Biochemist: The site on this Hyphomicrobiales phage tail assembly protein combines an acidic loop with helices bearing both greasy and charged side chains. How does one antibody Fv satisfy such mixed chemistry?

The target is: MEKITSVTVPLEYPVPYNGTEVKELTFRRMKGKDTLVAEGVESQVRAGYMIFAALAGVDVELIEELDLVDLETVGEKVAPLMGKSVQAAVDAVTKPAVTPSPGATS

The starting Fv is: VH: QVQLQESGPGLVKPSQTLSLTCSFSGFPRNKEDIQFGWIRQPSGKGLEWLAYIFSKNKTLYNPSLKSRLTISKDTSKNQVSLKITSVTAADTAVYFCARVFMFNLEYWGQGTLVTVSS VL: DIQMTQSTSSLSASVGDRVTITCRASQRINKSLAWYQQKPGKAVKLLIYYASELHSGVPSRFSGSGSGTDYTLTISSLQQEDFATYFCQQTLTSPFTFGQGTKLEIK

The two are predicted to dock like this:
Amino acid sequence: MEKITSVTVPLEYPVPYNGTEVKELTFRRMKGKDTLVAEGVESQVRAGYMIFAALAGVDVELIEELDLVDLETVGEKVAPLMGKSVQAAVDAVTKPAVTPSPGATS
Amino acid sequence: QVQLQESGPGLVKPSQTLSLTCSFSGFPRNKEDIQFGWIRQPSGKGLEWLAYIFSKNKTLYNPSLKSRLTISKDTSKNQVSLKITSVTAADTAVYFCARVFMFNLEYWGQGTLVTVSS
Amino acid sequence: DIQMTQSTSSLSASVGDRVTITCRASQRINKSLAWYQQKPGKAVKLLIYYASELHSGVPSRFSGSGSGTDYTLTISSLQQEDFATYFCQQTLTSPFTFGQGTKLEIK
Repeated sequence: MEKITSVTVPLEYPVPYNGTEVKELTFRRMKGKDTLVAEGVESQVRAGYMIFAALAGVDVELIEELDLVDLETVGEKVAPLMGKSVQAAVDAVTKPAVTPSPGATS
Repeated sequence: QVQLQESGPGLVKPSQTLSLTCSFSGFPRNKEDIQFGWIRQPSGKGLEWLAYIFSKNKTLYNPSLKSRLTISKDTSKNQVSLKITSVTAADTAVYFCARVFMFNLEYWGQGTLVTVSS
Repeated sequence: DIQMTQSTSSLSASVGDRVTITCRASQRINKSLAWYQQKPGKAVKLLIYYASELHSGVPSRFSGSGSGTDYTLTISSLQQEDFATYFCQQTLTSPFTFGQGTKLEIK
């Protein structure tokens, strides 16, 4: 009922970031301009990582280092803050049945 | 209402450069944020994605054609362009431009036929 | 590259029939799949994205389903204007490949 503008996800497996240990991430409600962070990427997986990083206000490398259990929880809890047009990107990141990105070595 | 219209040379000789233009209208005032793509359909064959161009002129090309393709956007003229160098008969196709959003080809033009022939 | 296969190249049906068109990906694509309608002399239309989401303005008789590698487009009650060729496309990763198309012919 109330307009939810953010969600905080506690991490079961905290990650190091900027000299501290991150134990939770807070994601804001997605705006249309947030789709622009995914421009020029080759895949939905990359798009999903870029969007989650933007909504959490962190470098994408932090999102890439999340335990998969926590990434799945992020997807479940953050998806209601996102539009239907980006759900393919959410699925691509949180349900990793896809071929690994060929650009990871560059 | 979004409208897209392709234009091209109709006939191009082998080894020449094929140049295509897509005129667009009916988009929001911030035309720099609109994403476009090019797709082609050879006669009797399926569709082939060629390229995307994004709001900051970032580009993404089909790897099999990357060395021959150049996509560009001129928002002051409401145009998106595609060039294909060193064409052969295999480049004969109907060429479509489209508006892109989150990898979906939301709105397409009607297409323009290009024939590569001596 | 992900290959998209539409095993049926042509399908005949009558007005009012329920029609199902299939599309198979060579690897899992996690519902990153779109369906398009192509009619002679007309612009191609996006029907379905994310495997099951109806694009704005598309009649509700169109629906999509599937997961993993196997996807379907269903027309619940075929209308005269649905005579067309239908393409699937994987939207997961570059190159964004299409199926070969299924031509729906009205009996």

Structural biologist: Every structure and outcome here is computed, with no measured affinity behind it. Numbering is sequential along each chain; HC and LC mark the antibody's heavy and light chains, and unmarked residues are the target's.

Biochemist: Take HC E32D + HC F54Y + LC L92Y + LC T93R. HC E32 has no steady partner, HC F54 lies against E39 and G40, LC L92 meets Q44, and LC T93 meets S43. Does this mutant hold on as well as before?

Structural biologist: Yes, and even better in the prediction, so it becomes the baseline. LC Y92 keeps the backbone hydrogen bond to Q44, reaches V45, A92 and A97, and bonds to A97's backbone. The other three positions' contacts are unchanged. That reach may help, but the four substitutions share the credit.

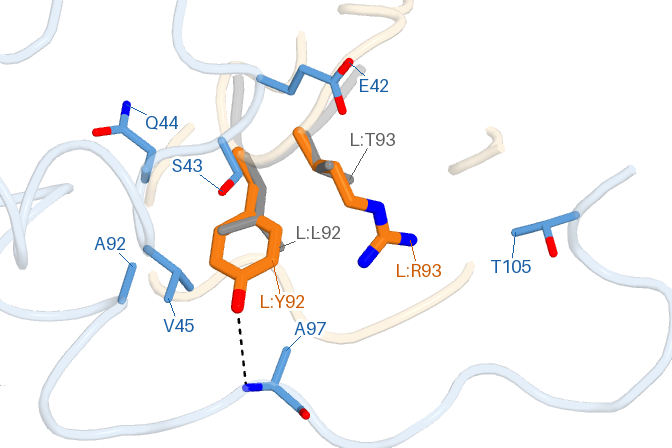
LC L92Y + LC T93R near S43, Q44, V45, A92 and A97, with old side chains gray, new ones orange and target residues blue. The close-ups each come from a single predicted structure, whose polar contacts are dashed; some don't hold up in repeat predictions, and the text doesn't count them.

Biochemist: True or false: HC Y54E, replacing the ring against E39 and G40, weakens binding.

Structural biologist: True, predicted binding weakens. Glutamate touches both residues, but HC Q35 loses its hydrogen bond to E39. Neighboring negative charges probably repel.

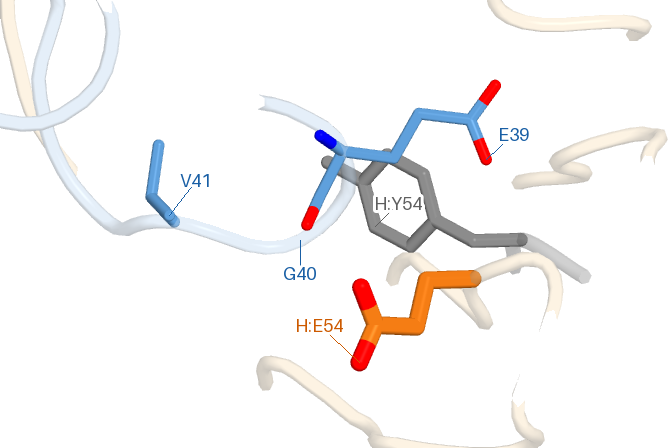
HC Y54E beside E39, G40 and V41.

Biochemist: Is HC D33K + HC Y54Q + HC M102I + LC R93E likely to strengthen binding? The old residues touch, respectively, L36; E39 and G40; T35, S85 and V86; and S43.

Structural biologist: No, it is predicted to weaken it greatly. No reliable binding arrangement emerges, so I can't single out a cause.

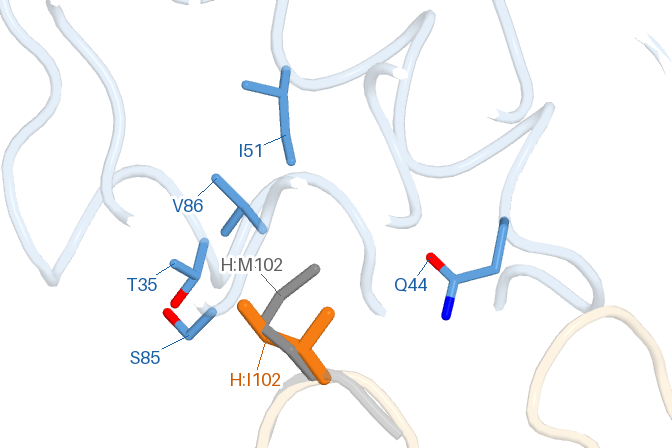
HC M102I among T35, I51, S85 and V86.

Biochemist: LC T91 hydrogen-bonds to Q44 through its backbone. Does LC T91I hold on as well?

Structural biologist: No, less well in the model. That bond survives, but HC M102 loses S85 and HC F103 loses S43. The bulkier side chain may disturb the neighboring heavy-chain loop.

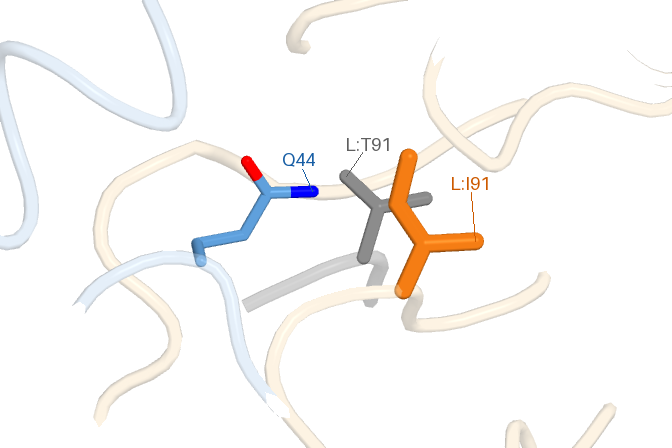
LC T91I beside Q44.

Biochemist: HC D33 touches L36; LC Y92 meets Q44, V45, A92 and A97; LC K31 and LC F96 graze D91 and E42, respectively. True or false: HC D33K + LC K31R + LC Y92F + LC F96L weakens binding.

Structural biologist: True, predicted binding is far weaker. The complex is too uncertain for contacts to explain why.

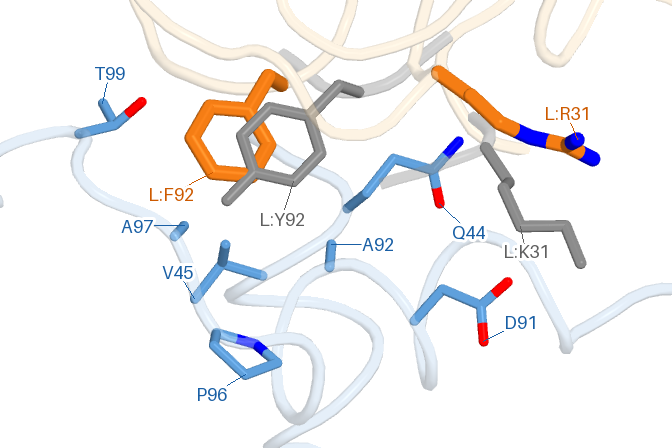
LC Y92F + LC K31R near Q44, V45, D91 and A97.

Biochemist: Is HC Y54H + HC F103Q + LC E53Q + LC S94N likely to strengthen binding? HC Y54 covers E39 and G40, and HC F103 covers S43, Q44 and A47. LC E53 forms a salt bridge with K84, and LC S94 a backbone bond with E42.

Structural biologist: No, expect much weaker binding, with no dependable placement on the target. Losing the phenyl ring or the charge pair could contribute, but neither is isolated.

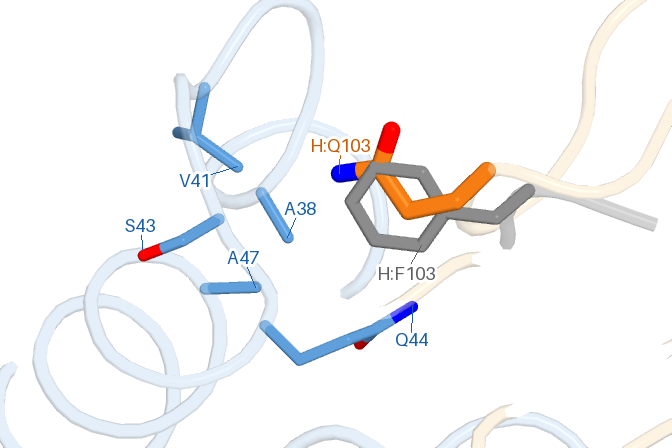
HC F103Q near S43, Q44 and A47.

Biochemist: Does HC P28S + HC R29K + HC D33K + LC Y92F hold on as well? The first two positions lack steady contacts, HC D33 touches L36, and LC Y92's contacts include the bond to A97.

Structural biologist: No, its computed hold is weaker. HC K33 still touches L36, while LC F92 keeps its neighbors but loses the A97 bond. The missing hydroxyl and the charge reversal are both possible causes.

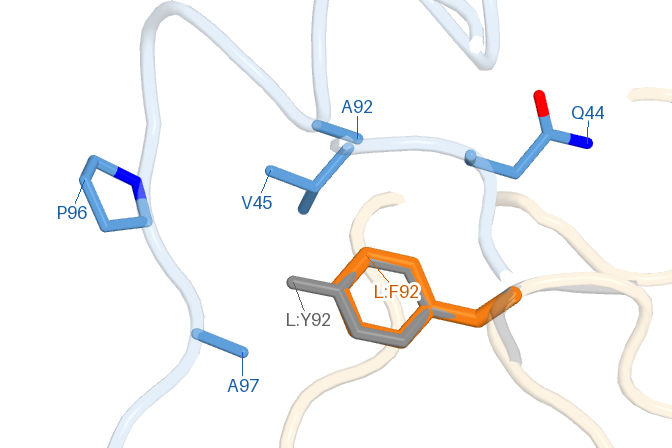
LC Y92F near Q44, V45, A92 and A97.

Biochemist: HC F101 rests against T35 and S85. True or false: HC F101H makes a weaker binder.

Structural biologist: False, it is predicted to bind more strongly, and the substitution joins the baseline. Histidine hydrogen-bonds to S85, though LC Y92 loses V45. A polar ring plausibly suits the serine hydroxyl better than a hydrocarbon ring does.

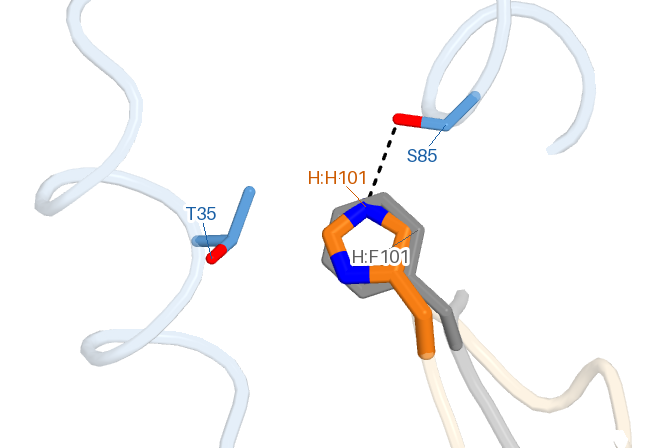
HC F101H beside T35 and S85.

Biochemist: Is HC Y54Q + HC K58N + HC M102I + LC Y92L likely to strengthen binding? The first two positions contact E39 and G40; HC M102 meets T35, S85 and V86; LC Y92 meets Q44 and A92.

Structural biologist: No, predicted binding falls sharply. Without a credible bound structure, the blame can't be divided.

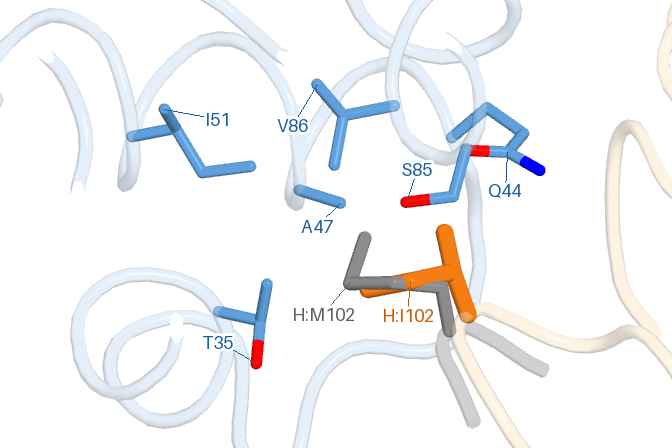
HC M102I near T35, A47, S85 and V86.

Biochemist: HC D33 sits against L36. Does HC D33F hold on as well?

Structural biologist: No, the modelled hold is weaker. Phenylalanine still touches L36, a seemingly natural hydrophobic partner, so the contacts don't explain this.

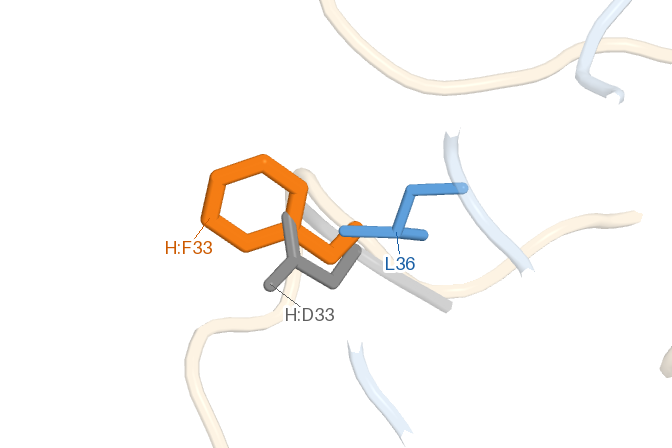
HC D33F beside L36.

Biochemist: True or false: HC Y54N, shortening the side chain over E39 and G40, weakens binding.

Structural biologist: True, by prediction. Asparagine bonds to E39's backbone but loses G40, and HC H101's bond to S85 disappears. The new bond apparently can't replace tyrosine's coverage.

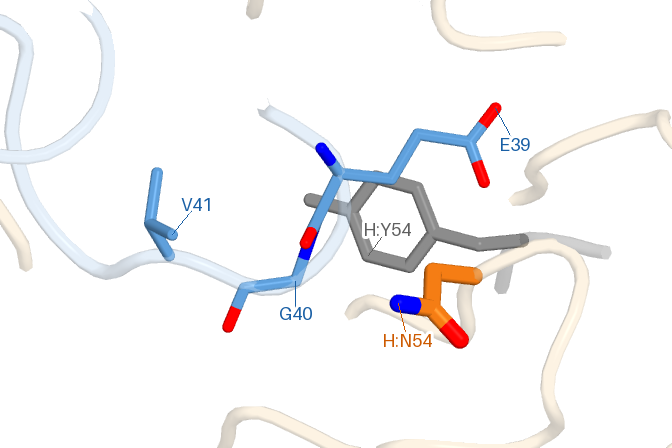
HC Y54N beside E39, G40 and V41.

Biochemist: HC H101 hydrogen-bonds to S85. Is HC H101I likely to strengthen binding?

Structural biologist: No, computed binding is far weaker. Isoleucine makes no steady target contact, probably because it has neither a ring's reach nor a polar group for S85.

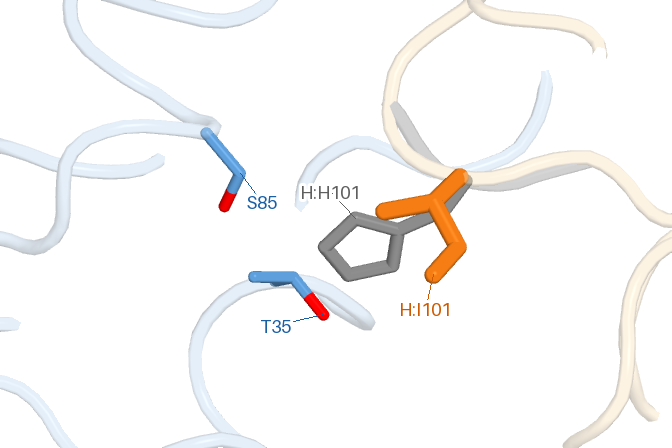
HC H101I beside T35 and S85.

Biochemist: Does HC D33E + HC L60R + LC Y92F + LC F96L hold on as well? In order, the old residues touch L36; E42; Q44 and A92; and, faintly, E42.

Structural biologist: No, less well in the prediction. HC R60 bonds to G40's backbone and LC F92 touches more of the target, but LC L96 has no steady partner. HC K58 loses packing against E39 and G40, and HC H101 its S85 bond, which may outweigh the gains.

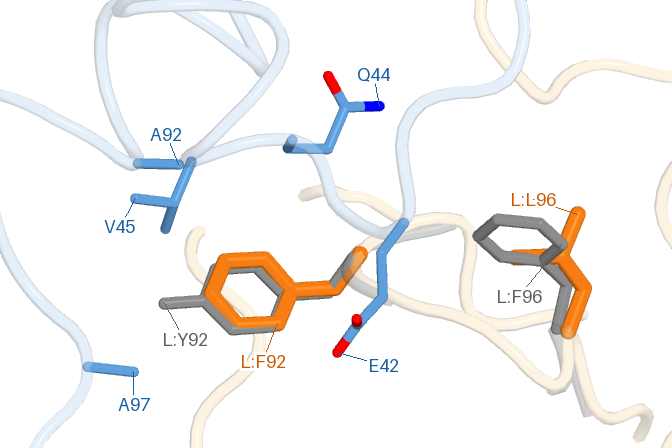
LC Y92F + LC F96L near E42, Q44, V45 and A92.

Biochemist: True or false: HC Y54F, restoring the original ring against E39 and G40, weakens binding.

Structural biologist: True, and the predicted loss is large. The ring keeps both partners, but packing is lost between HC D33 and L36, HC K58 and E39, and HC F103 and A47. Tyrosine's hydroxyl may help seat the interface, although it shows no direct hydrogen bond to the target.

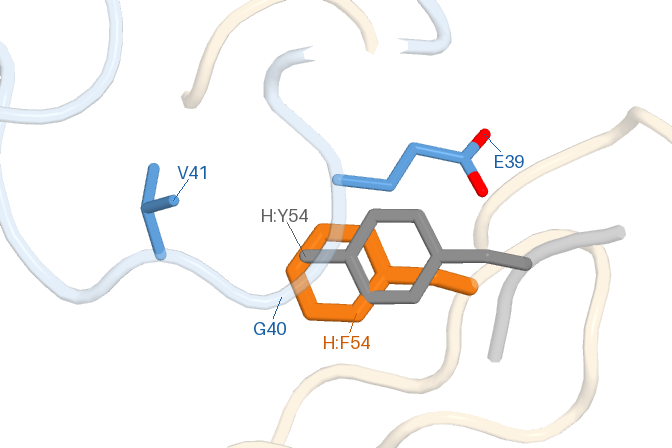
HC Y54F beside E39, G40 and V41.

Biochemist: Is HC Y54Q + HC L60T + LC Y49E + LC Y50H likely to strengthen binding? The heavy-chain pair covers E39, G40 and E42. LC Y49 touches K84, while LC Y50 lies along Q87 and A88 and bonds to D91.

Structural biologist: No, expect a steep drop, with no trustworthy complex. Removing three tyrosines may strip away too much contact surface.

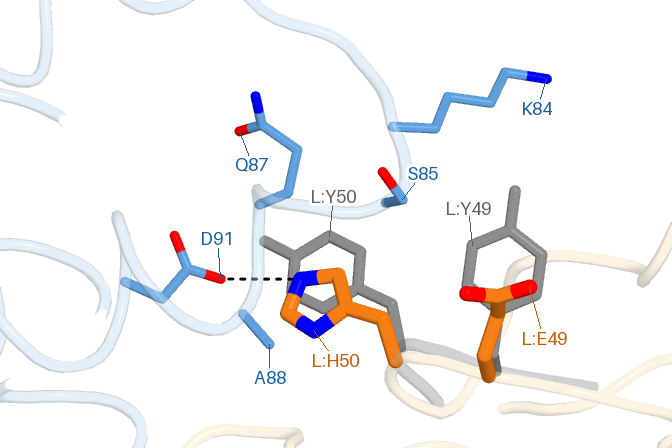
LC Y50H + LC Y49E near K84, Q87, A88 and D91.

Biochemist: Framework residue LC Y49 leans on K84. Does LC Y49W hold on as well?

Structural biologist: No, its predicted hold is weaker. Tryptophan keeps K84 and adds S85, so the contacts offer no clear reason.

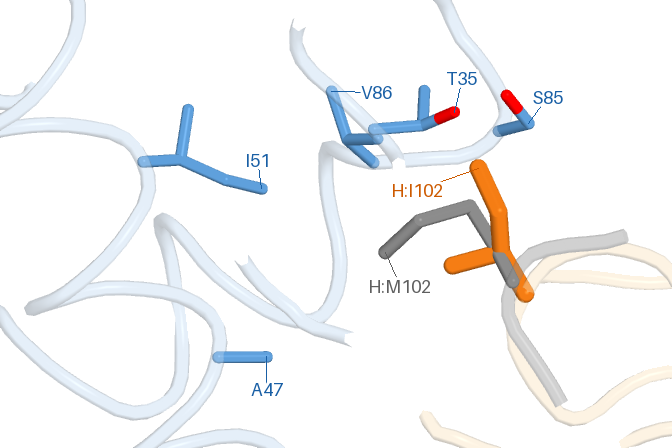
HC M102I among T35, A47, I51, S85 and V86.

Biochemist: And for HC M102I alone, where methionine touches T35, S85 and V86, true or false: it weakens binding?

Structural biologist: True, predicted binding is far weaker. Isoleucine loses V86, HC H101 loses its S85 bond, and HC F103 loses S43. A shorter, branched side chain probably can't follow methionine's flexible path. Neither this substitution nor LC Y49W enters the baseline.

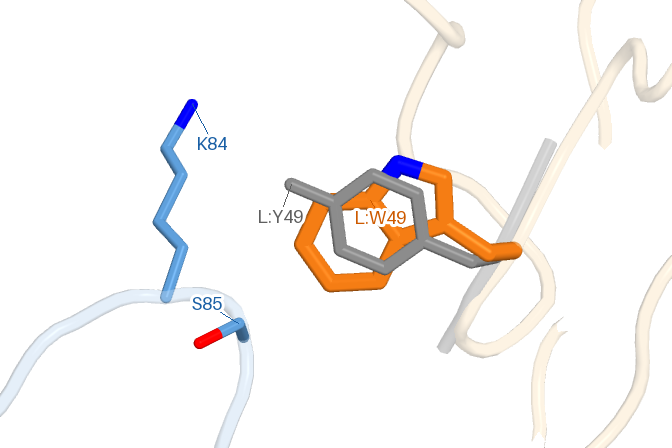
LC Y49W beside K84 and S85.

Biochemist: HC S55 hydrogen-bonds to E39 through both backbone and side chain. Is HC S55P likely to strengthen binding?

Structural biologist: No, modelled binding is much weaker. Proline merely touches E39. It has neither a backbone NH nor a hydroxyl to offer the carboxylate, which likely explains the loss.

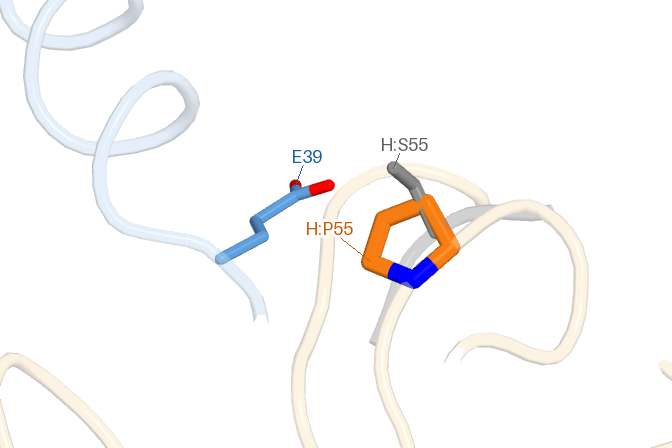
HC S55P beside E39.

Biochemist: Which design comes out best overall?

Structural biologist: HC E32D + HC F54Y + HC F101H + LC L92Y + LC T93R. It is predicted to bind far better than the start, with moderate confidence in its interface.

Its sequence is: VH: QVQLQESGPGLVKPSQTLSLTCSFSGFPRNKDDIQFGWIRQPSGKGLEWLAYIYSKNKTLYNPSLKSRLTISKDTSKNQVSLKITSVTAADTAVYFCARVHMFNLEYWGQGTLVTVSS VL: DIQMTQSTSSLSASVGDRVTITCRASQRINKSLAWYQQKPGKAVKLLIYYASELHSGVPSRFSGSGSGTDYTLTISSLQQEDFATYFCQQTYRSPFTFGQGTKLEIK

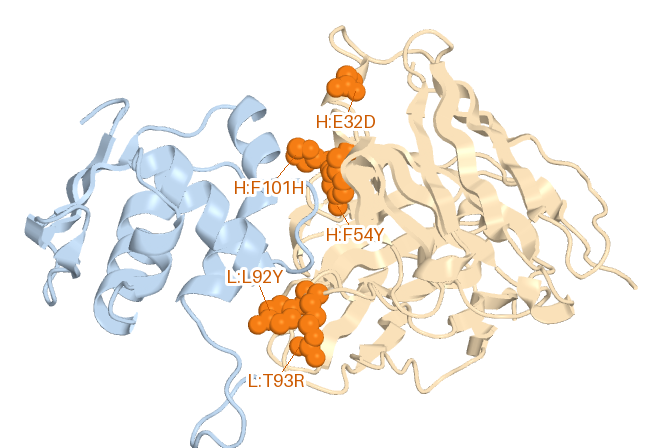
The final complex, with the target pale blue, the binder pale orange and side chains that differ from the start as orange spheres.

Biochemist: So what does this target want from a binder?

Structural biologist: The predictions favor hydrogen-bond donors around E39, from HC Q35, HC S55 and HC K58, with tyrosine at HC 54 covering the loop. Near S85 and V86 they favor a polar ring at HC 101 and flexible methionine at HC 102. The best design also keeps HC F103 against Q44, light-chain backbone bonds to E42 and Q44, LC Y92 against A92, LC Y50 bonded to D91 and LC E53 paired with K84, though their separate contributions are unresolved.

They disfavor glutamate, asparagine or phenylalanine at HC 54, proline at HC 55, and isoleucine at HC 101, HC 102 or LC 91. Extra aromatic bulk at HC 33 or LC 49 is also best avoided, even when it preserves or adds contacts.